# A nanobody at the acidic helix and strand edge of bS6

The target is the small ribosomal subunit protein bS6 from Bacillota, possibly one domain of it. It is a component of the ribosome's small subunit.

Target sequence: MKIEYETMFILNPEQDQEADEGILNSLKSLIEKLEGEVGEVEDWGVRRLAYEINKIKEGHYFLLKFKSGPRVIPELEHFFRVNDGVLRYLVTREKG

The binder is a nanobody, a single antibody domain that reaches its target mainly through three loops, CDR1 to CDR3. Residues in both chains are numbered sequentially along the sequences shown.

Starting binder sequence: EVQLVESGGGLVQAGGSLRLSCVASGITISKDRLAWYRQPPGNERDWVATIYDTKATYADSVKGRFTVSRDNAKNTLYLQMNSLEPEDTATYYCWDHKNKIWGQGTLVTVSS

Co-folded model of the target and the binder:
Amino acid sequence: MKIEYETMFILNPEQDQEADEGILNSLKSLIEKLEGEVGEVEDWGVRRLAYEINKIKEGHYFLLKFKSGPRVIPELEHFFRVNDGVLRYLVTREKG
Amino acid sequence: EVQLVESGGGLVQAGGSLRLSCVASGITISKDRLAWYRQPPGNERDWVATIYDTKATYADSVKGRFTVSRDNAKNTLYLQMNSLEPEDTATYYCWDHKNKIWGQGTLVTVSS
């Protein structure tokens, strides 16, 4: 049984398009490797952060929708935590 | 040399429409992640819309009223703005994420 999730994540706005795509592709691969289904990826542009992170005042916001079992979540959070390009993330279960 | 040039701004009454253009020169933007931002007078720059590949996303405040598109043959990004409201008044900028280039901006003024 698969659950509908959303993850919002904020990337360093100074990295280039290849770095962004690398992170996006790795996320998709991780989800698919654990038998999840990747849905929409939404690019929400560069926005001010609620407060600075290491002198960074803006972030590049993305939303990724996916369906998976709950075992994907710890792996996804680990990926976010170890990737230097990720400033913040939040994973939520869609209510439906 | 390498630049993005916006045009199509102007004065328009609320409820009206405008189409903004952003022409790239010195680079090809056909596959780039492109975006529109706007800076209302006396305020910070806000994200409006992004287009990448065939997908577009929009800020909630413009969704359903604005449409971003790209014409690769003309190396041009467009923003079609319908049902304009006074809060849409801003300088609109195009952004090429791959090349990290801003345009110079085009002023849109929406009168009530």

The site on the target has two halves. One is a loop and helix running from Glu14 to Leu24, rich in acidic and polar side chains. The other is a strand region from Val41 to Arg48, with His60 and Phe62 nearby. Acidic residues on both halves invite positive charge and hydrogen bonding from a binder.

In the starting model, the binder's Arg33 (CDR1) spans the halves, with salt bridges to the target's Glu21 and Asp43. Thr50, Tyr52, Lys55 and Thr57 (CDR2) face Glu21 and the strand, while His97, Lys98 and Lys100 (CDR3) face the loop and helix. Framework residues Tyr37, Glu44 and Trp47 hold the strand from Trp44 to Arg48.

Structures and binding effects alike are computed here; none has been measured. Each design edits the best one so far, called the incumbent.

## 1. Asparagine in place of Thr50, phenylalanine in place of Tyr52

With asparagine in place of Thr50 and phenylalanine in place of Tyr52, the predicted hold of the binder on the target loosens severely. In the incumbent, Thr50 rests against the target's Asp43, and Tyr52 both touches and hydrogen-bonds Glu21. Phenylalanine keeps the ring but lacks the hydroxyl, so losing that hydrogen bond may contribute. The model places neither new side chain reliably, and the two effects cannot be separated. The starting design remains the incumbent.

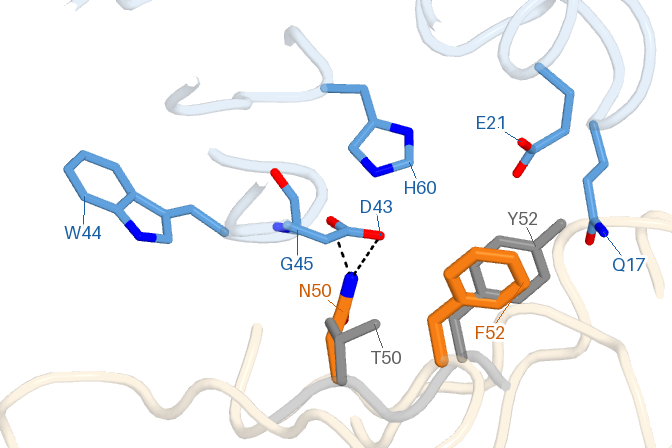
Asparagine in place of Thr50 and phenylalanine in place of Tyr52, near the target's Glu21 and Asp43, with old side chains gray, new ones orange and target residues blue. Only one of the repeated predictions is pictured each time, with dashes for its possible hydrogen bonds; the text counts only contacts that most of the models share.

## 2. Glutamine in place of His97, arginine in place of Lys98

Now, when it comes to glutamine in place of His97 and arginine in place of Lys98, predicted binding to the target gets better. His97 touched the target's Gln17 and hydrogen-bonded Asp20. Gln97 keeps both contacts and adds Asp16 and a hydrogen bond to the backbone of Gln15. Arg98 still lies against Gln17 and gains a salt bridge with Glu18. Longer polar and charged side chains plausibly suit this acidic surface, though the pair shares the credit. This design becomes the incumbent.

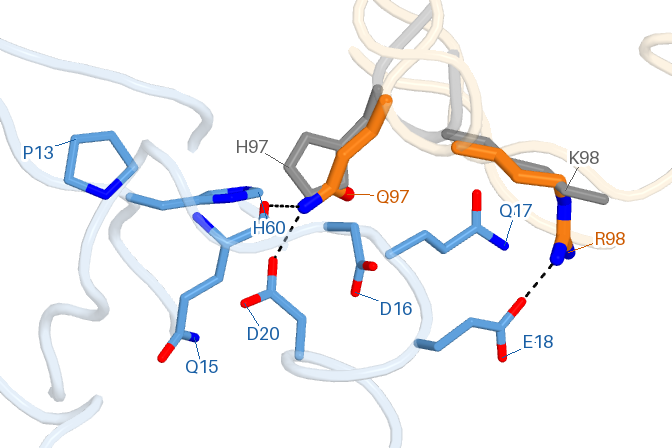
Glutamine in place of His97 and arginine in place of Lys98, beside the target's Gln15, Asp16, Gln17, Glu18 and Asp20.

## 3. Glutamine in place of Lys55, isoleucine in place of Arg98

In our computational screen, glutamine in place of Lys55 together with isoleucine in place of Arg98 was predicted to weaken binding greatly. Lys55 had a salt bridge with the target's Glu40, and Arg98 had one with Glu18. Both edits remove a positive charge facing an acidic residue, which may explain the loss. The new side chains have no reliable modelled position, and neither edit can be blamed alone. The incumbent stays.

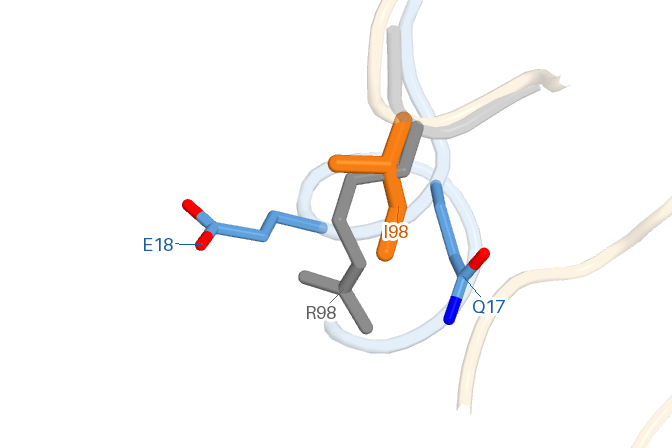
Isoleucine in place of Arg98, near the target's Gln17 and Glu18.

## 4. Glutamate in place of Asp32

The binder is altered by glutamate in place of Asp32, in CDR1. Its predicted grip on the target is thereby much loosened. Both the old and the new residue make only marginal contact with the target's Gln17. The visible change is in CDR3, where Gln97 loses its hydrogen bond to the backbone of Gln15 and its contact with Asp16. The charge is the same, so the extra length of glutamate may be what disturbs the neighborhood. The edit is dropped.

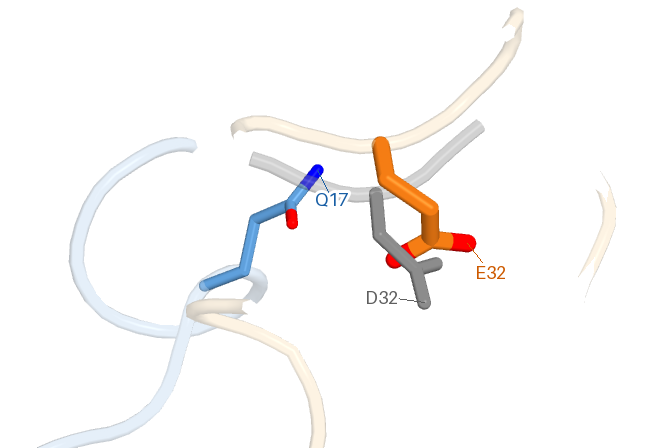
Glutamate in place of Asp32, near the target's Gln17.

## 5. Lysine in place of Arg33, arginine in place of Lys55

With lysine in place of Arg33 and arginine in place of Lys55, the predicted hold on the target loosens severely. Arg33 sits centrally, touching the target's Gln17 and Asp43 and forming a salt bridge with Asp43; Lys55 pairs with Glu40. Both edits preserve positive charge, so charge alone does not account for the result. Without a confident placement for either new side chain, the contacts offer no explanation, and the two edits remain entangled. The incumbent is kept.

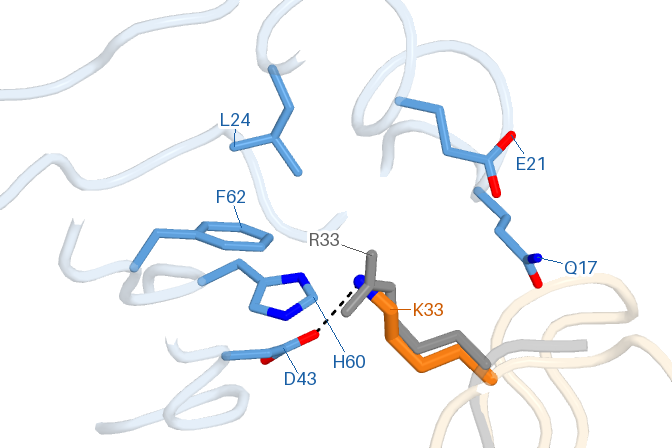
Lysine in place of Arg33, among the target's Gln17, Glu21, Asp43 and Phe62.

## 6. Arginine in place of Gln97

Now, when it comes to arginine in place of Gln97, predicted binding to the target gets worse. On paper the new contacts look rich: a salt bridge with the target's Asp20 and hydrogen bonds to the backbone of Pro13 and Gln15. Gln97's contact with Asp16 is lost, while Gln17 is still touched. Perhaps the larger, charged side chain fits this crowded spot less well than neutral glutamine, but the contact list does not settle it. Gln97 stays.

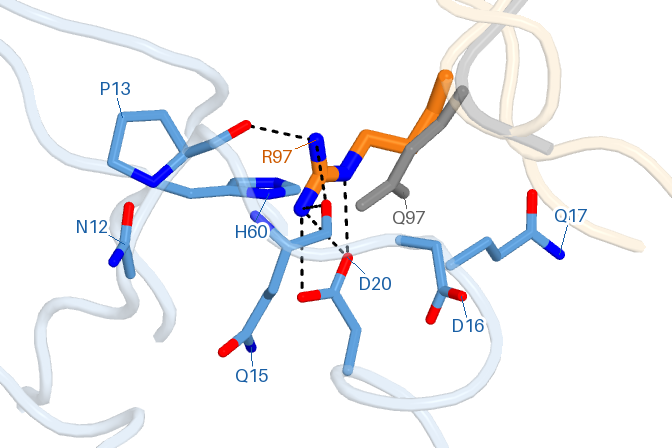
Arginine in place of Gln97, beside the target's Pro13, Gln15, Asp16, Gln17 and Asp20.

## 7. Glutamate in place of Thr50, arginine in place of Tyr52

In our computational screen, glutamate in place of Thr50 with arginine in place of Tyr52 was predicted to weaken binding greatly. Thr50 lies against the target's Asp43, so glutamate brings negative charge towards negative charge, a likely source of repulsion. Arginine might be expected to suit Glu21, which Tyr52 touches, but neither replacement is placed with confidence. This design cannot show how much each edit costs. The incumbent is unchanged.

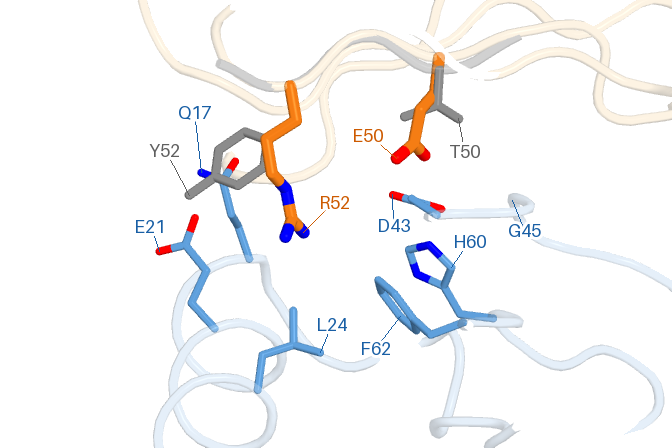
Glutamate in place of Thr50 and arginine in place of Tyr52, laid onto the earlier design's pose near the target's Glu21 and Asp43.

## 8. Glutamate in place of Thr50

The binder is altered by glutamate in place of Thr50 alone. Its predicted grip on the target is thereby much loosened. With Tyr52 intact, this edit suffices for a large predicted loss. The same inference applies: an acidic side chain is poorly suited to a position facing the target's Asp43. The model gives no trustworthy new contacts to test that idea. Thr50 is retained.

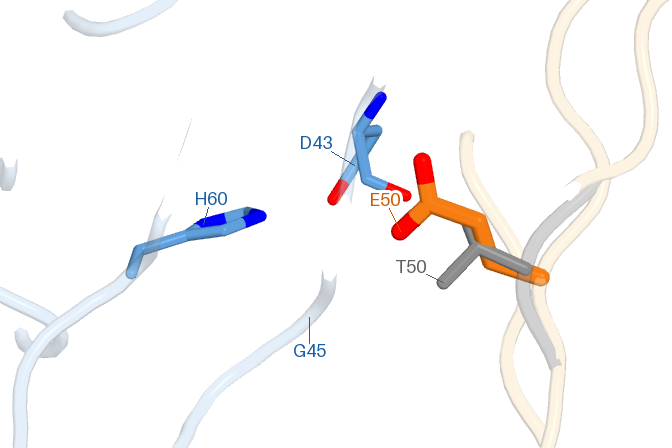
Glutamate in place of Thr50, laid onto the earlier design's pose near the target's Asp43, Gly45 and His60.

## 9. Histidine in place of Arg33

With histidine in place of Arg33, the predicted hold of the binder on the target loosens. His33 keeps its backbone hydrogen bond to the target's Gln17 and still touches Gln17 and Asp43, but a hydrogen bond to Asp43 replaces the salt bridge. Nearby, Tyr52 leaves Glu21 for Val41, Glu42 and Asp43, and Gln97 loses Asp16. Histidine is shorter than arginine and usually less charged, which may weaken its pairing with Asp43. Arg33 stays in the incumbent.

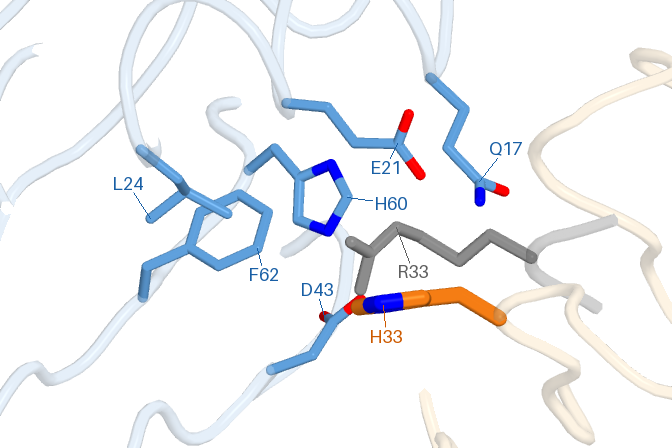
Histidine in place of Arg33, among the target's Gln17, Glu21, Asp43 and Phe62.

## 10. Glutamate in place of Gln97, isoleucine in place of Arg98

Now, when it comes to glutamate in place of Gln97 and isoleucine in place of Arg98, predicted binding to the target gets far worse. Gln97 serves the target's Gln15, Asp16, Gln17 and Asp20, while Arg98 pairs with Glu18. The edits add a negative charge and remove a positive one beside an acidic surface, so electrostatics probably count against them. Their separate shares are unknown, and neither new side chain has a dependable position. Neither edit is carried forward.

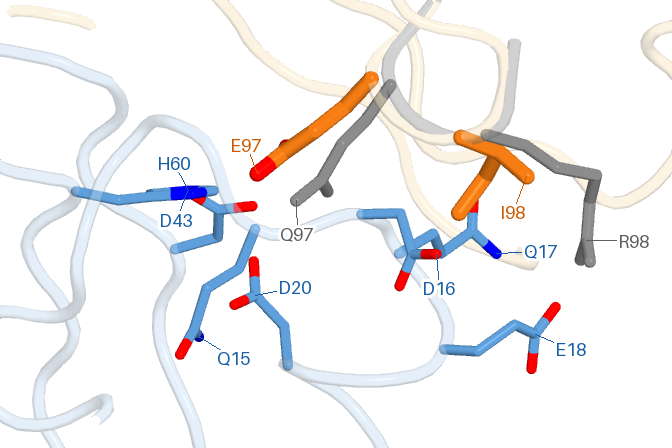
Glutamate in place of Gln97 and isoleucine in place of Arg98, laid onto the earlier design's pose near the target's Asp16, Gln17, Glu18 and Asp20.

## 11. Alanine in place of Thr50

In our computational screen, alanine in place of Thr50 was predicted to weaken binding greatly. Alanine is smaller than threonine and uncharged, so neither bulk nor repulsion explains this result. What disappears is the hydroxyl, along with some of the side chain that meets the target's Asp43. A need for that polar group is a reasonable inference, although no hydrogen bond from Thr50 to the target is modelled and Ala50 is not placed confidently. Thr50 remains.

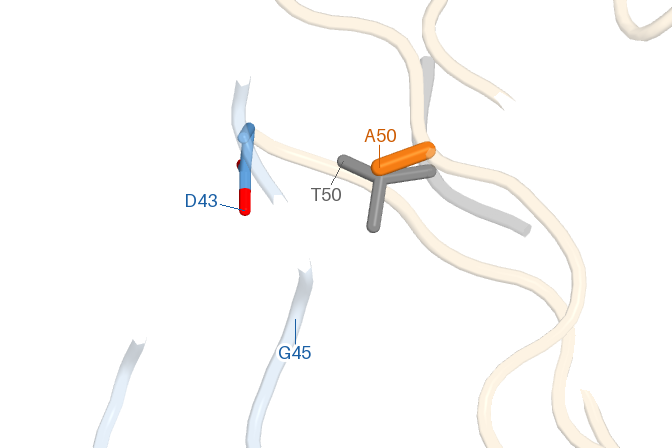
Alanine in place of Thr50, near the target's Asp43 and Gly45.

## 12. Serine in place of Thr50

The binder is altered by serine in place of Thr50. Its predicted grip on the target is thereby kept about as it was. Ser50 still rests against the target's Asp43. Around it, Lys100 gains contact with Asp16, while Arg33 loses its contact with Asp43. Serine is small and retains a hydroxyl, which fits the idea that this polar group matters more than threonine's extra methyl. With no predicted gain, the incumbent keeps Thr50.

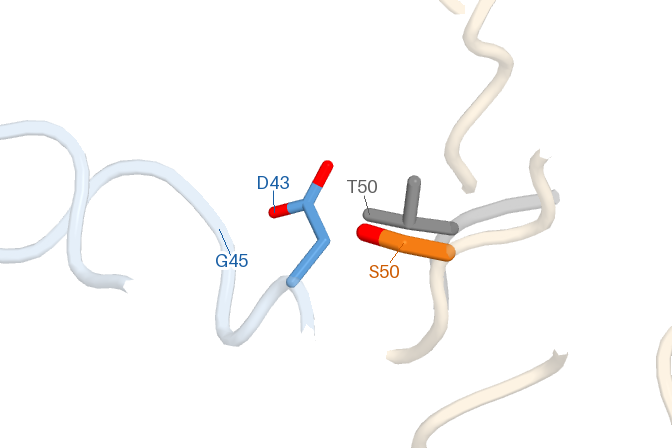
Serine in place of Thr50, near the target's Asp43 and Gly45.

## 13. Glutamine in place of Tyr52, histidine in place of Lys55

With glutamine in place of Tyr52 and histidine in place of Lys55, the predicted hold of the binder on the target loosens. Gln52 hydrogen-bonds the target's Glu21 but gives up the broader contact made by the tyrosine ring. His55 exchanges the salt bridge with Glu40 for a hydrogen bond to the backbone of Val41. Arg33 also gains a salt bridge with Asp20, without rescuing the prediction. Lost aromatic surface and lost charge may both contribute; the pair cannot tell them apart. The incumbent stands.

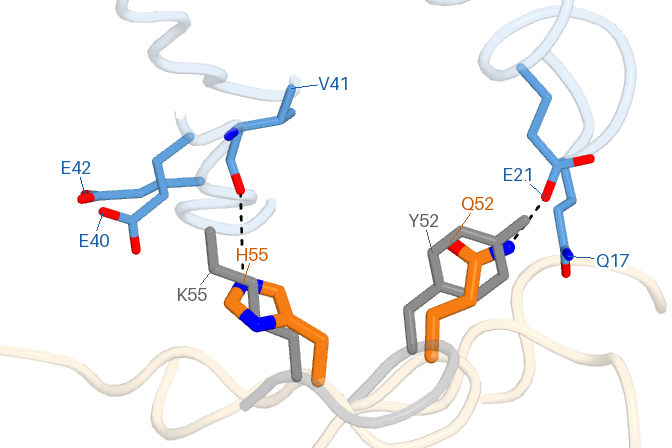
Glutamine in place of Tyr52 and histidine in place of Lys55, near the target's Glu21, Glu40, Val41 and Glu42.

## 14. Glutamate in place of Asp32, arginine in place of Lys100

Now, when it comes to glutamate in place of Asp32 and arginine in place of Lys100, predicted binding to the target gets far worse. Lys100 hydrogen-bonds the backbone of the target's Glu14; Asp32 makes only marginal contact with Gln17. The glutamate edit alone already carried a large predicted penalty, so this design says little about arginine at position 100. No confident placement of either side chain helps to resolve it. Both edits are set aside.

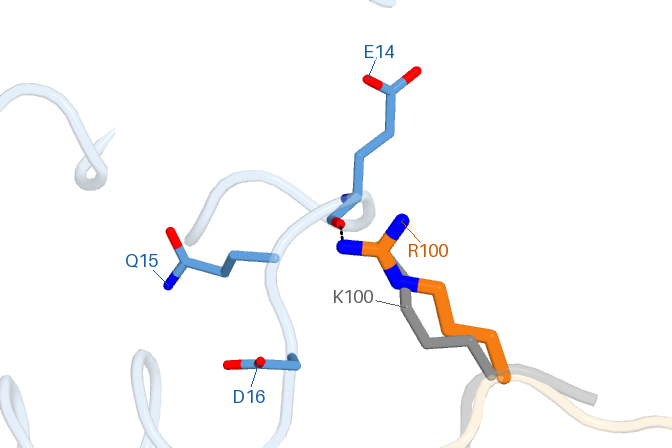
Arginine in place of Lys100, near the target's Glu14, Gln15 and Asp16.

## 15. Tryptophan in place of Thr57

In our computational screen, tryptophan in place of Thr57 was predicted to strengthen binding. Thr57 touched the target's Glu42 and hydrogen-bonded the backbone of Asp43. Trp57 lies against both residues and hydrogen-bonds the backbone of Val41 instead. Framework Trp47 also gains contact with Asp43, although Arg33 loses its own. A large aromatic side chain that can still hydrogen-bond plausibly covers more of this strand. The edit was made alone, so the predicted gain belongs to it. This design becomes the incumbent.

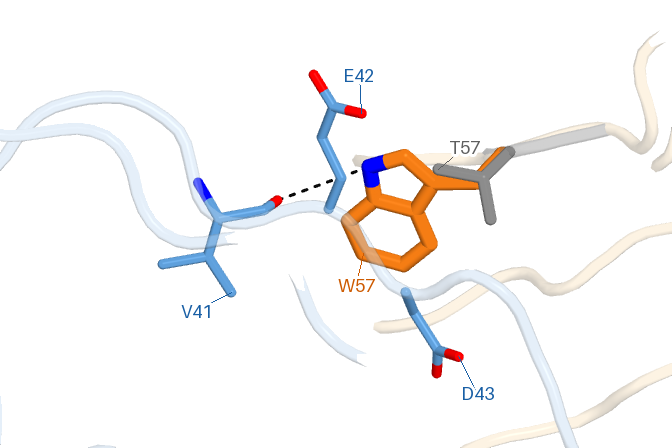
Tryptophan in place of Thr57, along the target's Val41, Glu42 and Asp43.

## 16. Arginine in place of Tyr52, histidine in place of Gln97

The binder is altered by arginine in place of Tyr52 and histidine in place of Gln97. Its predicted grip on the target is thereby much loosened. Arg52 forms a salt bridge with the target's Glu21, but the contact made by the tyrosine ring is gone. His97 keeps Gln17 and Asp20 but loses Asp16. Lys100 gains hydrogen bonds to the backbone of Pro13 and Gln15. Losing the aromatic surface may matter, but these contacts do not explain so large a drop. The incumbent is retained.

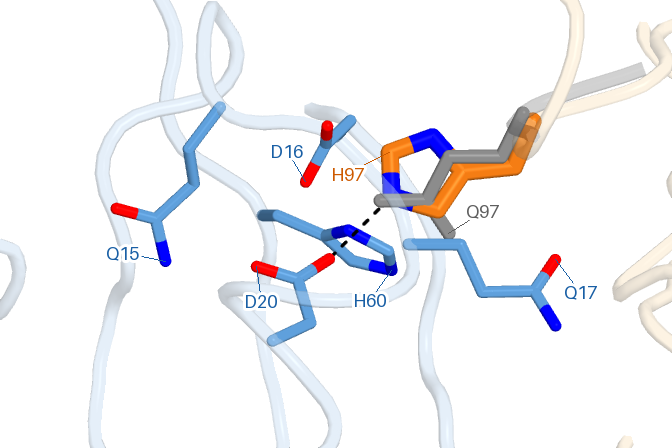
Histidine in place of Gln97, near the target's Gln15, Asp16, Gln17 and Asp20.

## 17. Tyrosine in place of Asp32, histidine in place of Arg98

With tyrosine in place of Asp32 and histidine in place of Arg98, the predicted hold of the binder on the target loosens severely. Tyr32, despite its size, still makes only slight contact with the target's Gln17. His98 replaces the salt bridge to Glu18 with a hydrogen bond and loses contact with Gln17. A shorter, less charged side chain at 98 may be part of the problem, but the change at 32 could be too. Neither edit enters the incumbent.

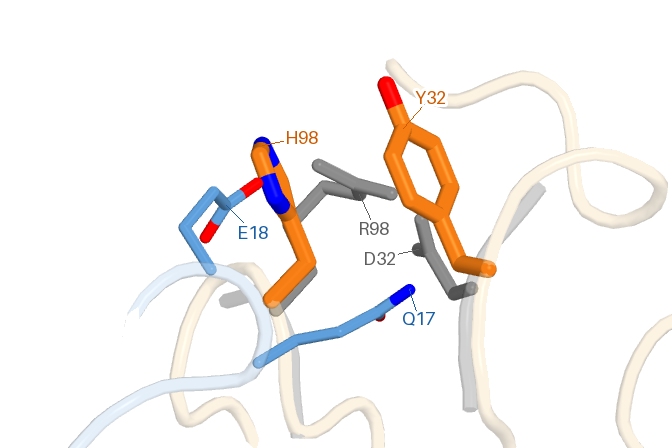
Tyrosine in place of Asp32 and histidine in place of Arg98, near the target's Gln17 and Glu18.

## 18. Threonine in place of Arg98

Now, when it comes to threonine in place of Arg98, predicted binding to the target gets far worse. Thr98 touches and hydrogen-bonds the target's Gln17, but the salt bridge with Glu18 is gone. Lys31 also loses its backbone hydrogen bond to Gln17, Arg33 its contact with Gln17, and Gln97 its contact with Asp16. Threonine is short and uncharged, a likely handicap beside Glu18. Here the edit stands alone, so the predicted loss is its own. Arg98 stays.

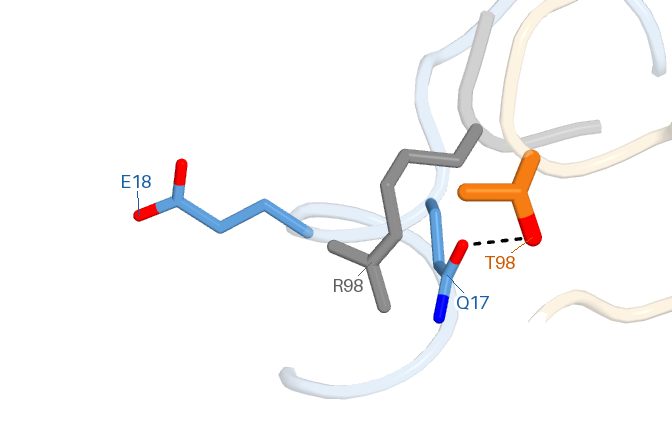
Threonine in place of Arg98, near the target's Gln17 and Glu18.

## 19. Serine in place of Asp32, serine in place of Lys55

In our computational screen, serine in place of Asp32 together with serine in place of Lys55 was predicted to strengthen binding. Ser32, like Asp32, makes only marginal contact with the target's Gln17. In this incumbent, Lys55 no longer has a steady partner on the target, and Ser55 has none either. Removing a negative charge near an acidic surface could help at position 32, but the direct contacts do not explain the gain, and the credit cannot be divided. This design becomes the incumbent.

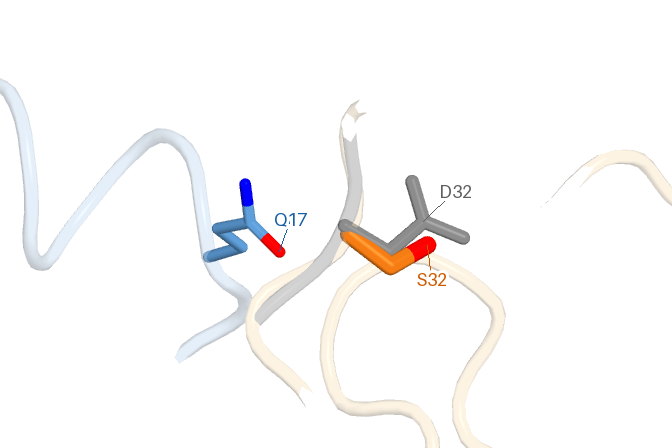
Serine in place of Asp32, near the target's Gln17.

## The final design

The last incumbent is the best of the run, and its predicted binding is far better than that of the starting design. It carries Ser32, Ser55, Trp57, Gln97 and Arg98, and its modelled interface is confident.

Final binder sequence: EVQLVESGGGLVQAGGSLRLSCVASGITISKSRLAWYRQPPGNERDWVATIYDTSAWYADSVKGRFTVSRDNAKNTLYLQMNSLEPEDTATYYCWDQRNKIWGQGTLVTVSS

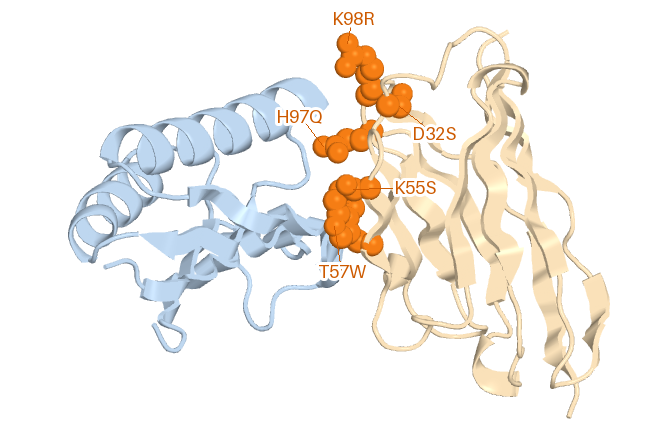
The whole final complex, with the target pale blue, the binder pale orange, and the side chains that differ from the start shown as orange spheres.

## What this target wants from a binder

The predictions favor a binder that grips both halves of the site. At the center, they favor arginine at position 33, where it reaches the target's Gln17 and Asp43. Histidine alone is predicted to be worse; lysine also fares badly, but only alongside another edit.

Towards the strand, position 50 favors a small side chain with a hydroxyl: threonine and serine are predicted to be about equal, while alanine and glutamate each cost a lot. Position 57 favors tryptophan over threonine, covering Glu42 and Asp43. Tyrosine is the safest choice at 52, facing Glu21, although every alternative was tested with a second edit. The framework contacts of Tyr37, Glu44 and Trp47 persist in the final model, but those residues were never varied.

Towards the loop and helix, position 97 favors a neutral, polar glutamine; arginine alone is predicted to be worse despite its salt bridge. Position 98 favors a long, positively charged arginine over threonine. The final model no longer shows its salt bridge with Glu18, so that bond cannot be its whole value. Lys100 remains a useful contact with the loop, and arginine there has no clean test.

Two positions work with little direct contact. At 32, glutamate is best avoided, and serine appears in the best design. At 55, serine is acceptable in that same design, but its own effect is unknown.

The broader lesson is that complementary charge helps only where the side chain also fits. The predictions disfavor acid at position 50 facing Asp43, the loss of arginine at 33 or 98, and the assumption that a new salt bridge guarantees a better binder.